Researcher: The target is a TIR domain-containing protein, possibly just one domain of it. The site is largely helical and rich in acidic residues, with some lysines and hydrophobic side chains. The binder is an antibody Fv.

Target: MKQVFVSFHYTAKDKSVNGFGNYVGEFNPDDYLNDLRNFILDLEEKITKVFEDQTKIPCAIKVMFWR

Starting binder: VH: EVQLVESGGGLVKPGGSLRLSCAASGFTFDDHNMHWVRQTPEKRLEWVATIYTYRGRKYFPDSVKGRFTISRDNAKNSLYLQMNSLRAEDTAVYYCARNIDYGLGSPRRAMDVWGQGTTVTVSS VL: DIVMTQTPLSLSVTPGQPASISCKSSQRYNSDSGSRHLNWYLQKPGQSPQLLIYYASERYSGVPDRFSGSGSGTDFTLKISRVEAEDVGVYYCMQGFNHKYTFGGGTKVEIK

Backbone model:
Amino acid sequence: MKQVFVSFHYTAKDKSVNGFGNYVGEFNPDDYLNDLRNFILDLEEKITKVFEDQTKIPCAIKVMFWR
Amino acid sequence: EVQLVESGGGLVKPGGSLRLSCAASGFTFDDHNMHWVRQTPEKRLEWVATIYTYRGRKYFPDSVKGRFTISRDNAKNSLYLQMNSLRAEDTAVYYCARNIDYGLGSPRRAMDVWGQGTTVTVSS
Amino acid sequence: DIVMTQTPLSLSVTPGQPASISCKSSQRYNSDSGSRHLNWYLQKPGQSPQLLIYYASERYSGVPDRFSGSGSGTDFTLKISRVEAEDVGVYYCMQGFNHKYTFGGGTKVEIK
Repeated sequence: MKQVFVSFHYTAKDKSVNGFGNYVGEFNPDDYLNDLRNFILDLEEKITKVFEDQTKIPCAIKVMFWR
Repeated sequence: EVQLVESGGGLVKPGGSLRLSCAASGFTFDDHNMHWVRQTPEKRLEWVATIYTYRGRKYFPDSVKGRFTISRDNAKNSLYLQMNSLRAEDTAVYYCARNIDYGLGSPRRAMDVWGQGTTVTVSS
Repeated sequence: DIVMTQTPLSLSVTPGQPASISCKSSQRYNSDSGSRHLNWYLQKPGQSPQLLIYYASERYSGVPDRFSGSGSGTDFTLKISRVEAEDVGVYYCMQGFNHKYTFGGGTKVEIK
């Protein structure tokens, strides 16, 4: 199983807080051949779910870097 | 008890419109991306539309793009398919289907729960 | 566009004997991982399709272990180690790639 390392920025939807986080998870870039946009959107979707479950803070997530 | 129930099928003339609904129960609707799949009289299965929870992303095959619209109302646990400019070849049983929840794992593109279907007949 | 070709079109099996269904994609992939979004569904008579196998070889919850999926690239196989009466129906493969989904034409499985 392939893993990705992701750095992301979060902004609370009420704008009370923002910051940076790291995510490591199973994502296979080969499932997205030549479709980087949807790869990033799927990453943001996953990170948003995980982050909001952990923090209970609704946030906007932006992927900054992945590898 | 996980359940999907489609409704809104019927007989319609070519060029007409029809709106299908799918009521979901027994699971957290917001956790699942949703699909519409149709089965033709020849028993071929054809994917029709997908809607994601995240940012409301939507995907369609070329055969229906521009004619069909998919939407969801997470507060009502409901999925919709608006079909416009209907053609005879759109005659089928229309299923709504739930995408599997992969939790923390990598994305999976699999339809794990299907409704019983609703029949759409497009005929002169 | 991807075409998914299933063989055989129909299969008549003595109860207790194995069965094998093939699904072939018209498009090559550069990686085995990119080809793994392959599912198998069973539609029993009068019922909606049900998921058997996803991600090429993962059995869905509650699916008996006599069902197994294998393959990569363009060639995939569903095997039933010992066919039972309840396994009668039409089997469909489906590939999801780039957020598009393509079903095979189906394989009808009957009991002799």

Modeller: All structures and binding effects here are computed, not measured. Numbering is sequential along each chain; H: and L: mark the binder's heavy and light chains, and unprefixed residues are the target's. Each mutant is built on and compared with the reference, the best design so far.

Researcher: Would H:L104Y with L:G34T be a step backward?

Modeller: No, the prediction is more like standing still. Both original residues only graze the target. H:Tyr104 hydrogen-bonds to the Val24 backbone, while L:Thr34 makes no lasting contact. Elsewhere, L:Asn98 gains hydrogen bonds but H:Asp101 loses its salt bridge to Lys49, perhaps an even trade.

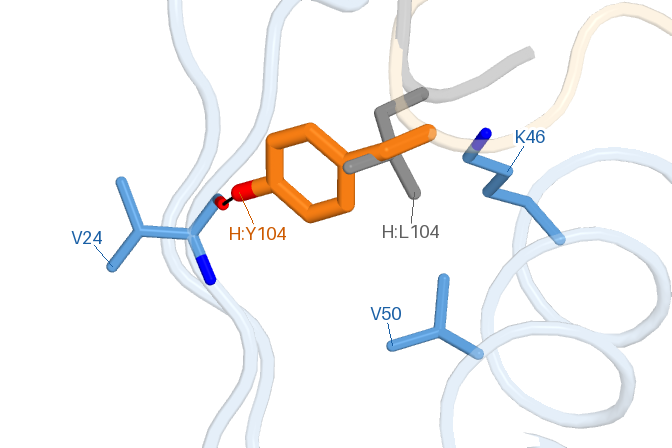
H:L104Y near Val24, Lys46 and Val50, with the old side chain gray, the new one orange and target residues blue. Each close-up shows one of several predicted models, with close polar atoms joined by dashes; the text follows the consensus of the predictions, so the two can differ.

Researcher: Does H:N33P tighten or loosen the modelled complex?

Modeller: It loosens it greatly. H:Asn33 only brushes Glu45, and the mutant cannot be placed reliably, so contacts explain little. Proline may distort the CDR-H1 backbone.

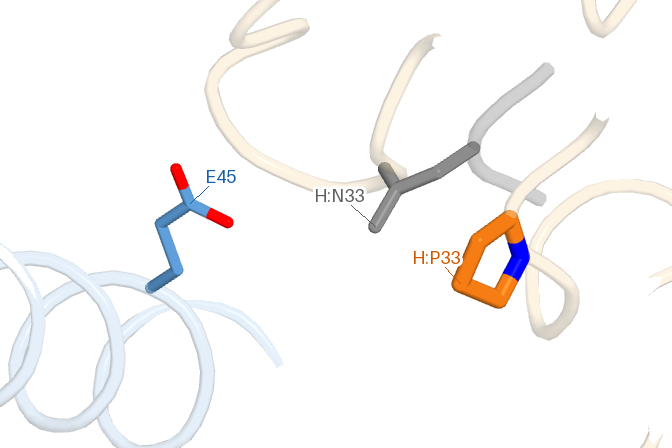
H:N33P near the target's Glu45.

Researcher: Do H:Y54N, H:S106R and H:R109H together hurt binding?

Modeller: Yes, they hurt predicted binding. In the reference, H:Tyr54 lies against Leu41, Glu44 and Glu45 and hydrogen-bonds to Glu44, H:Ser106 skims Glu26 and Phe27, and H:Arg109 pairs with Asp42. The mutant's pose is uncertain, but losing the large ring or that salt bridge could matter.

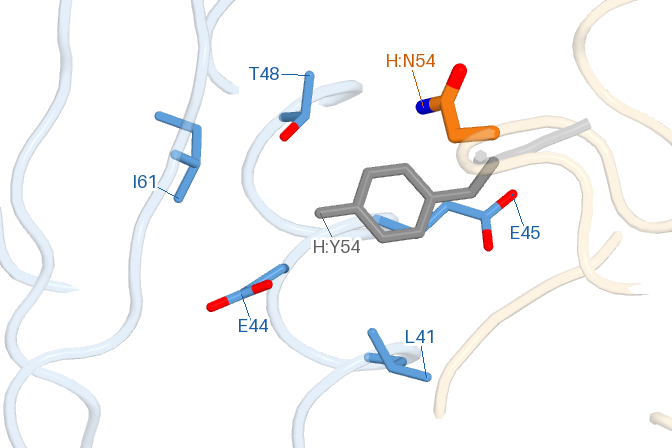
H:Y54N near the target's Leu41, Glu44 and Glu45.

Researcher: Is the mutant with L:S31N, L:G34L and L:K100L stronger or weaker than the reference?

Modeller: Neither, it is predicted to be about on par. The hydrogen bond from L:Ser31 to Asp30 goes, and neither leucine engages the target. L:Arg36 gains a salt bridge to Asp31 as H:Asp101 loses its own, which may balance out.

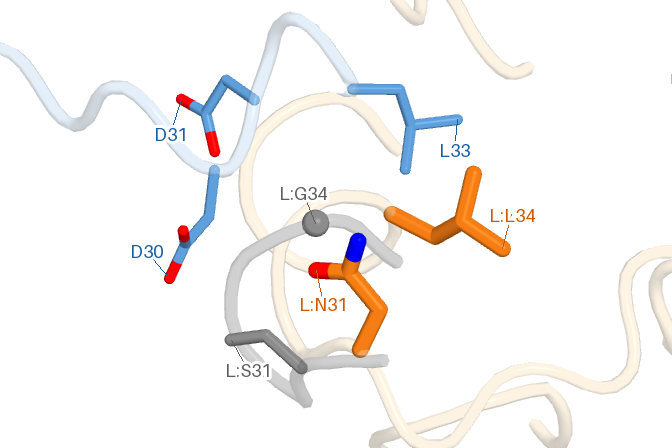
L:S31N and L:G34L near the target's Asp30, Asp31 and Leu33.

Researcher: Is combining H:L104S, H:S106P and L:H99Y a gain, a loss or neutral?

Modeller: A predicted gain, and this becomes the reference. Both heavy-chain positions were marginal; now H:Ser104 makes a backbone hydrogen bond with Lys46, and H:Pro106 rests on Glu26, possibly stiffening CDR-H3. L:Tyr99 keeps histidine's packing against Asn38, and its longer side chain also reaches Tyr32 and hydrogen-bonds to Asp42. No single mutation can be credited.

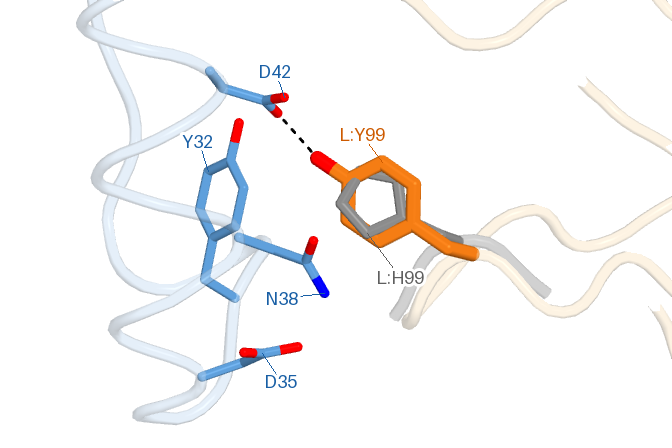
L:H99Y near the target's Tyr32, Asn38 and Asp42.

Researcher: What would you expect from H:Y52H, H:R57L and L:Y99I?

Modeller: Expect much weaker binding. No dependable pose emerges. H:Tyr52 sat against Glu45, while H:Arg57 and L:Tyr99 both held Asn38 and Asp42. Leucine and isoleucine side chains cannot supply their polar bonds, a plausible cost.

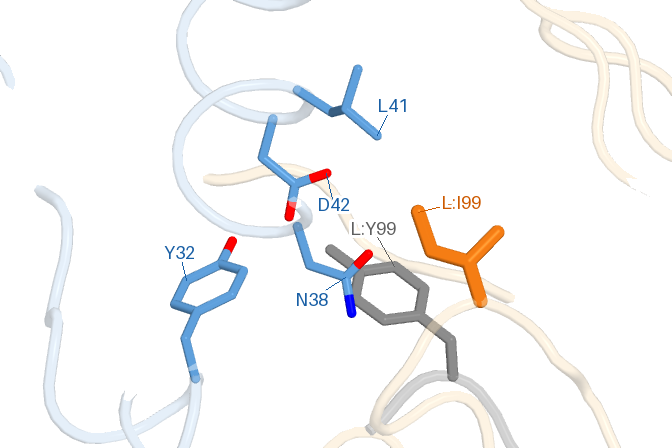
L:Y99I near the target's Tyr32, Asn38 and Asp42.

Researcher: Would L:S31K with L:S33G set the binder back?

Modeller: No, it is a predicted step forward, and both are kept. Neither new residue holds the target, and the hydrogen bond from L:Ser33 to Asn28 goes. However, Asp31 gains a backbone hydrogen bond with L:Arg36 and packing from L:Tyr55. The benefit may be indirect, through loop shape or positive charge near an acidic patch.

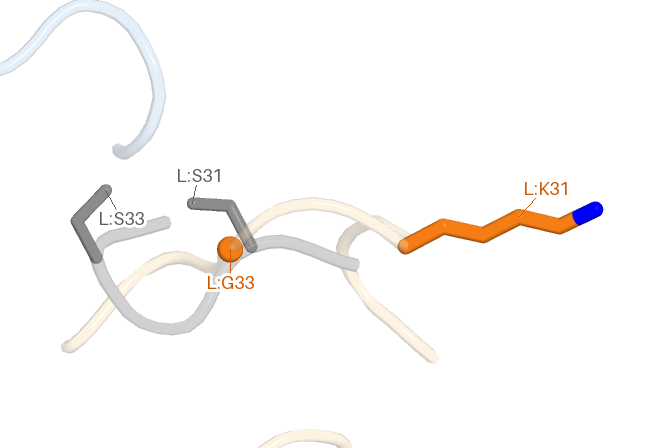
L:S31K and L:S33G, with the old binder laid onto the new pose and no target residue close enough to draw.

Researcher: In the model, does H:Y54G tighten or loosen the complex?

Modeller: It loosens it sharply. Glycine loses the packing across Leu41, Glu44 and Glu45 and the hydrogen bond to Glu44. As a lone mutation, it points directly to this tyrosine's importance.

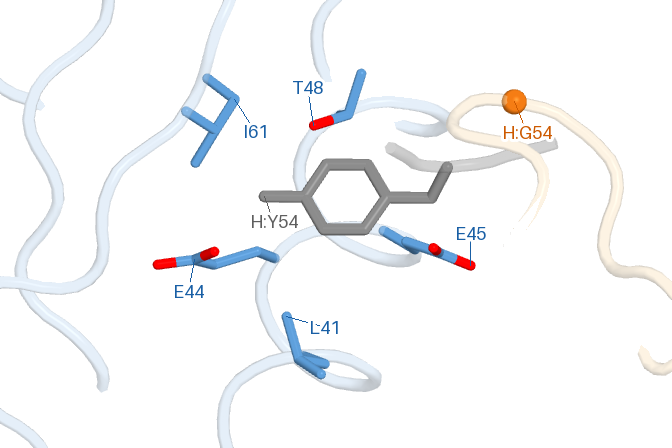
H:Y54G near the target's Leu41, Glu44 and Glu45.

Researcher: Does L:S35Y hurt binding?

Modeller: Yes, computed binding suffers. L:Ser35 nestled against Asp31; tyrosine finds no stable contact, and L:Arg36 and L:His37 lose their hydrogen bonds to that aspartate. The ring may be too bulky here.

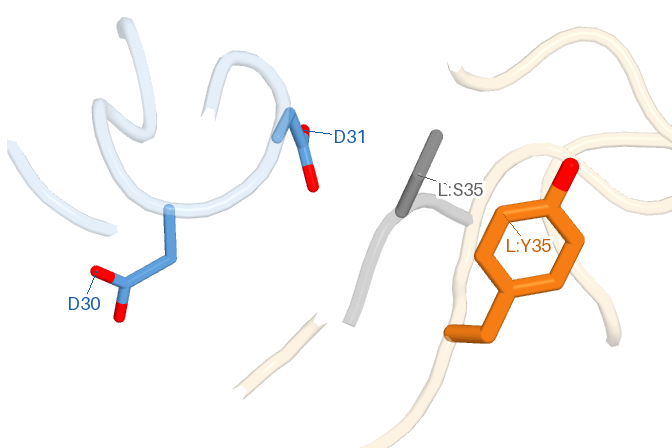
L:S35Y near the target's Asp30 and Asp31.

Researcher: Do H:Y54L, L:N30S and L:H37F make a stronger or weaker binder?

Modeller: Far weaker, by prediction. H:Leu54 meets Glu45 and Thr48 but cannot hydrogen-bond to Glu44. L:Phe37 likewise keeps packing on Asp31 without histidine's hydrogen bond, and L:Ser30 stays peripheral. Hydrophobic contact alone seems a poor substitute.

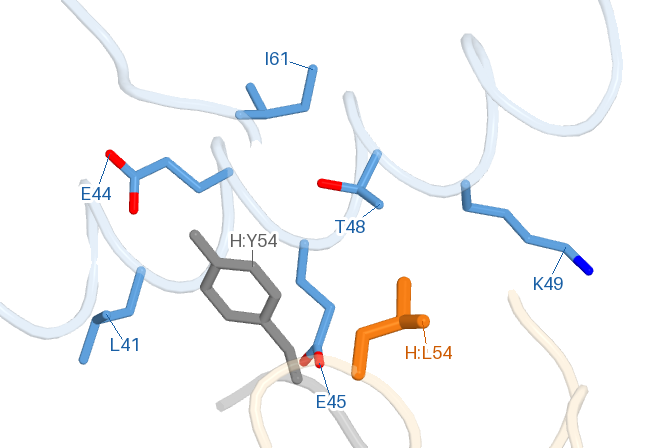
H:Y54L near the target's Glu44, Glu45 and Thr48.

Researcher: How would you label H:P107W with L:R36N: gain, loss or neutral?

Modeller: A large predicted loss. H:Pro107 leaned on Phe27; tryptophan also reaches Asp42, Glu45 and Lys46, perhaps crowding charged groups. L:Asn36 meanwhile loses the backbone hydrogen bond to Asp31. Either could be responsible.

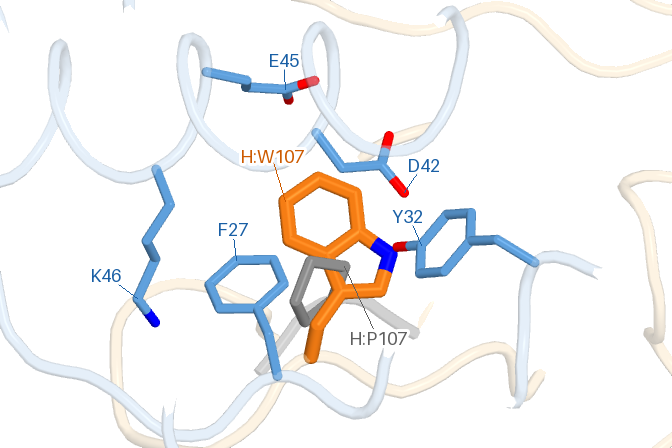
H:P107W near the target's Phe27, Asp42, Glu45 and Lys46.

Researcher: What should I expect from H:Y102T?

Modeller: Expect stronger binding, probably; it joins the reference. Tyrosine's hydrogen bond to Glu45 gives way to one from threonine to Lys46. The shorter side chain seems to suit a loop whose backbone already holds that lysine.

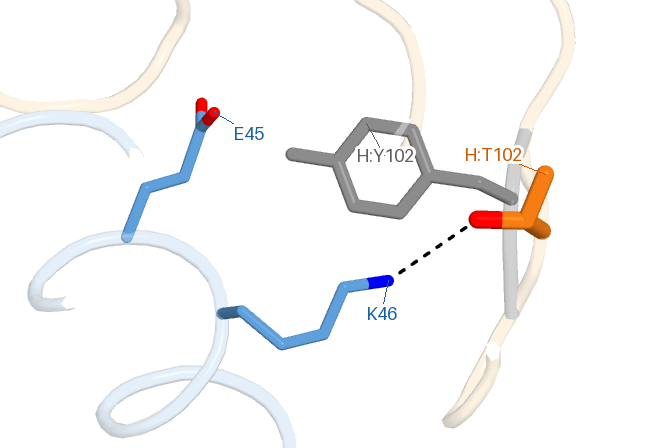
H:Y102T near the target's Glu45 and Lys46.

Researcher: Would H:Y52R with H:S104G be a step backward?

Modeller: Yes, predicted binding worsens greatly. H:Arg52 replaces ring packing on Glu45 with salt bridges to Asp42 and Glu45, but H:Arg57 loses its bonds to Asn38 and Asp42, suggesting the arginines compete. H:Gly104, like the serine by this stage, makes only glancing contact, and the H:Asp101 bridge to Lys49 goes.

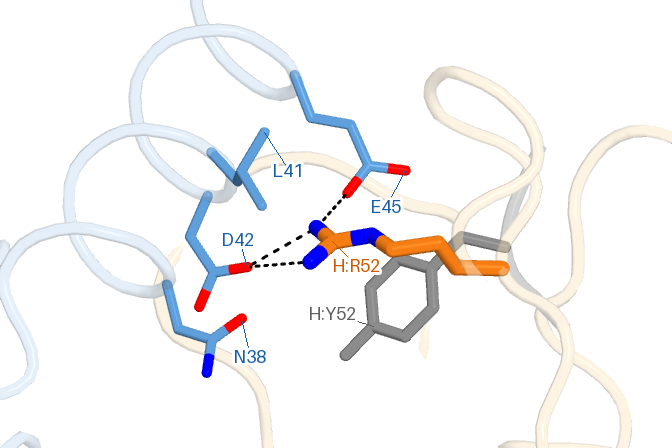
H:Y52R near the target's Asn38, Asp42 and Glu45.

Researcher: Does reverting with L:G33S tighten or loosen the complex?

Modeller: Neither; modelled binding is about unchanged, so glycine stays. Glycine skims Asp30 and serine skims Leu33. This hints that L:Lys31 mattered more in the earlier pair.

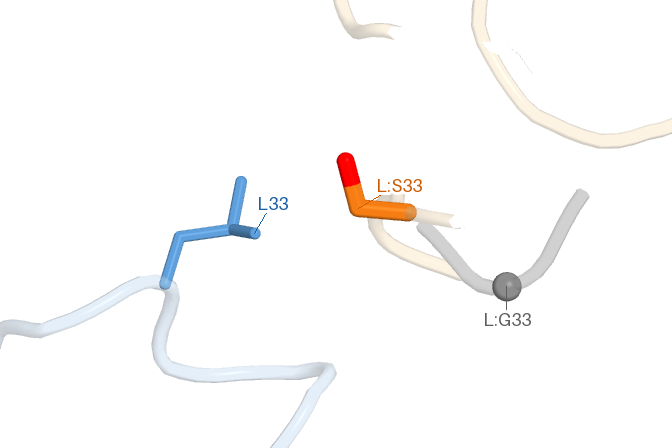
L:G33S near the target's Leu33.

Researcher: Do H:Y54S, L:G33S and L:S35N hurt binding?

Modeller: Yes, they are predicted to hurt it. H:Ser54 hydrogen-bonds to Glu45 but lacks the ring's packing, the likeliest cost. L:Ser33 stays clear of the target, and L:Asn35 gains packing and a hydrogen bond to the Asp31 backbone, apparently too little to compensate.

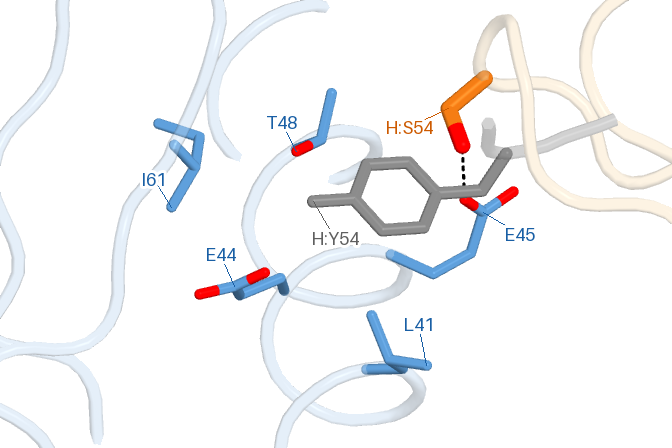
H:Y54S near the target's Leu41, Glu44 and Glu45.

Researcher: Is the mutant with H:P106N, L:Y29V and L:Y55I stronger or weaker than the reference?

Modeller: Much weaker in the prediction. H:Pro106 gives up its packing on Glu26, L:Tyr29 its packing on Leu33, and L:Tyr55 its packing and hydrogen bond with Asp31. The replacements hardly reach the target, and their separate costs are unknown.

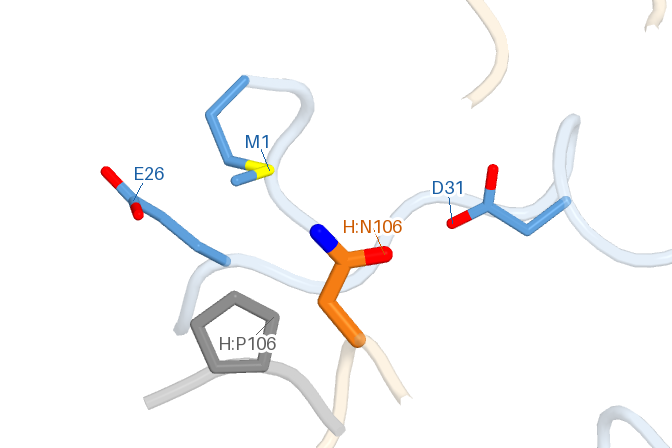
H:P106N near the target's Met1, Glu26 and Asp31.

Researcher: Is H:D31E a gain, a loss or neutral?

Modeller: Neutral, as computed, so aspartate stays. Either acid merely brushes Lys49, and extra length seems to add nothing.

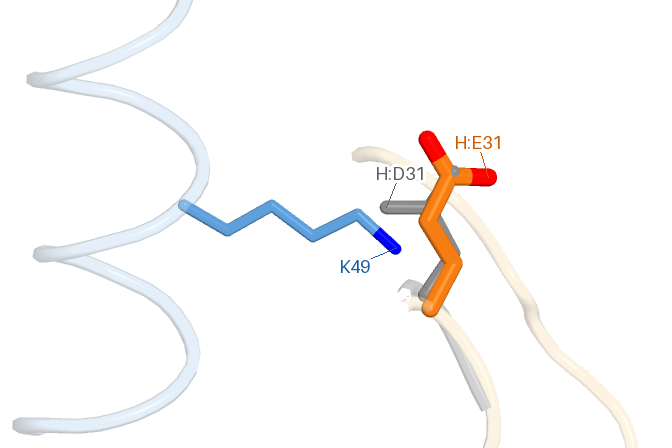
H:D31E near the target's Lys49.

Researcher: Which design is best overall?

Modeller: The one carrying H:Y102T, H:L104S, H:S106P, L:S31K, L:S33G and L:H99Y. It is predicted to bind far better than the start, with moderate confidence in its interface.

Final binder: VH: EVQLVESGGGLVKPGGSLRLSCAASGFTFDDHNMHWVRQTPEKRLEWVATIYTYRGRKYFPDSVKGRFTISRDNAKNSLYLQMNSLRAEDTAVYYCARNIDTGSGPPRRAMDVWGQGTTVTVSS VL: DIVMTQTPLSLSVTPGQPASISCKSSQRYNKDGGSRHLNWYLQKPGQSPQLLIYYASERYSGVPDRFSGSGSGTDFTLKISRVEAEDVGVYYCMQGFNYKYTFGGGTKVEIK

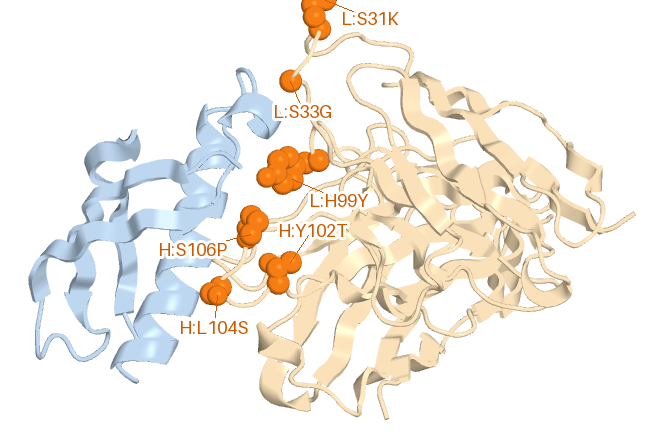
The final complex, with the target pale blue, the binder pale orange and side chains that differ from the start as orange spheres.

Researcher: What does this target want from a binder?

Modeller: The predictions favor rings that both pack and hydrogen-bond along the acidic helix: most clearly H:Tyr54 at Glu44, and probably L:Tyr99 at Asp42, supported by H:Tyr52 packing and the H:Arg57 salt bridge. In CDR-H3 they favor small polar residues near Lys46, especially H:Thr102, and prolines against Glu26 and Phe27. Around Asp31 they favor compact L:Ser35 and the contacts of L:Arg36, L:His37 and L:Tyr55.

They disfavor shrinking H:Tyr54, replacing H:Asn33 with proline or replacing L:Ser35 with tyrosine. Less certainly, since the mutations came in groups, they argue against aliphatic substitutes for polar contacts, tryptophan in place of H:Pro107, and another arginine competing with H:Arg57.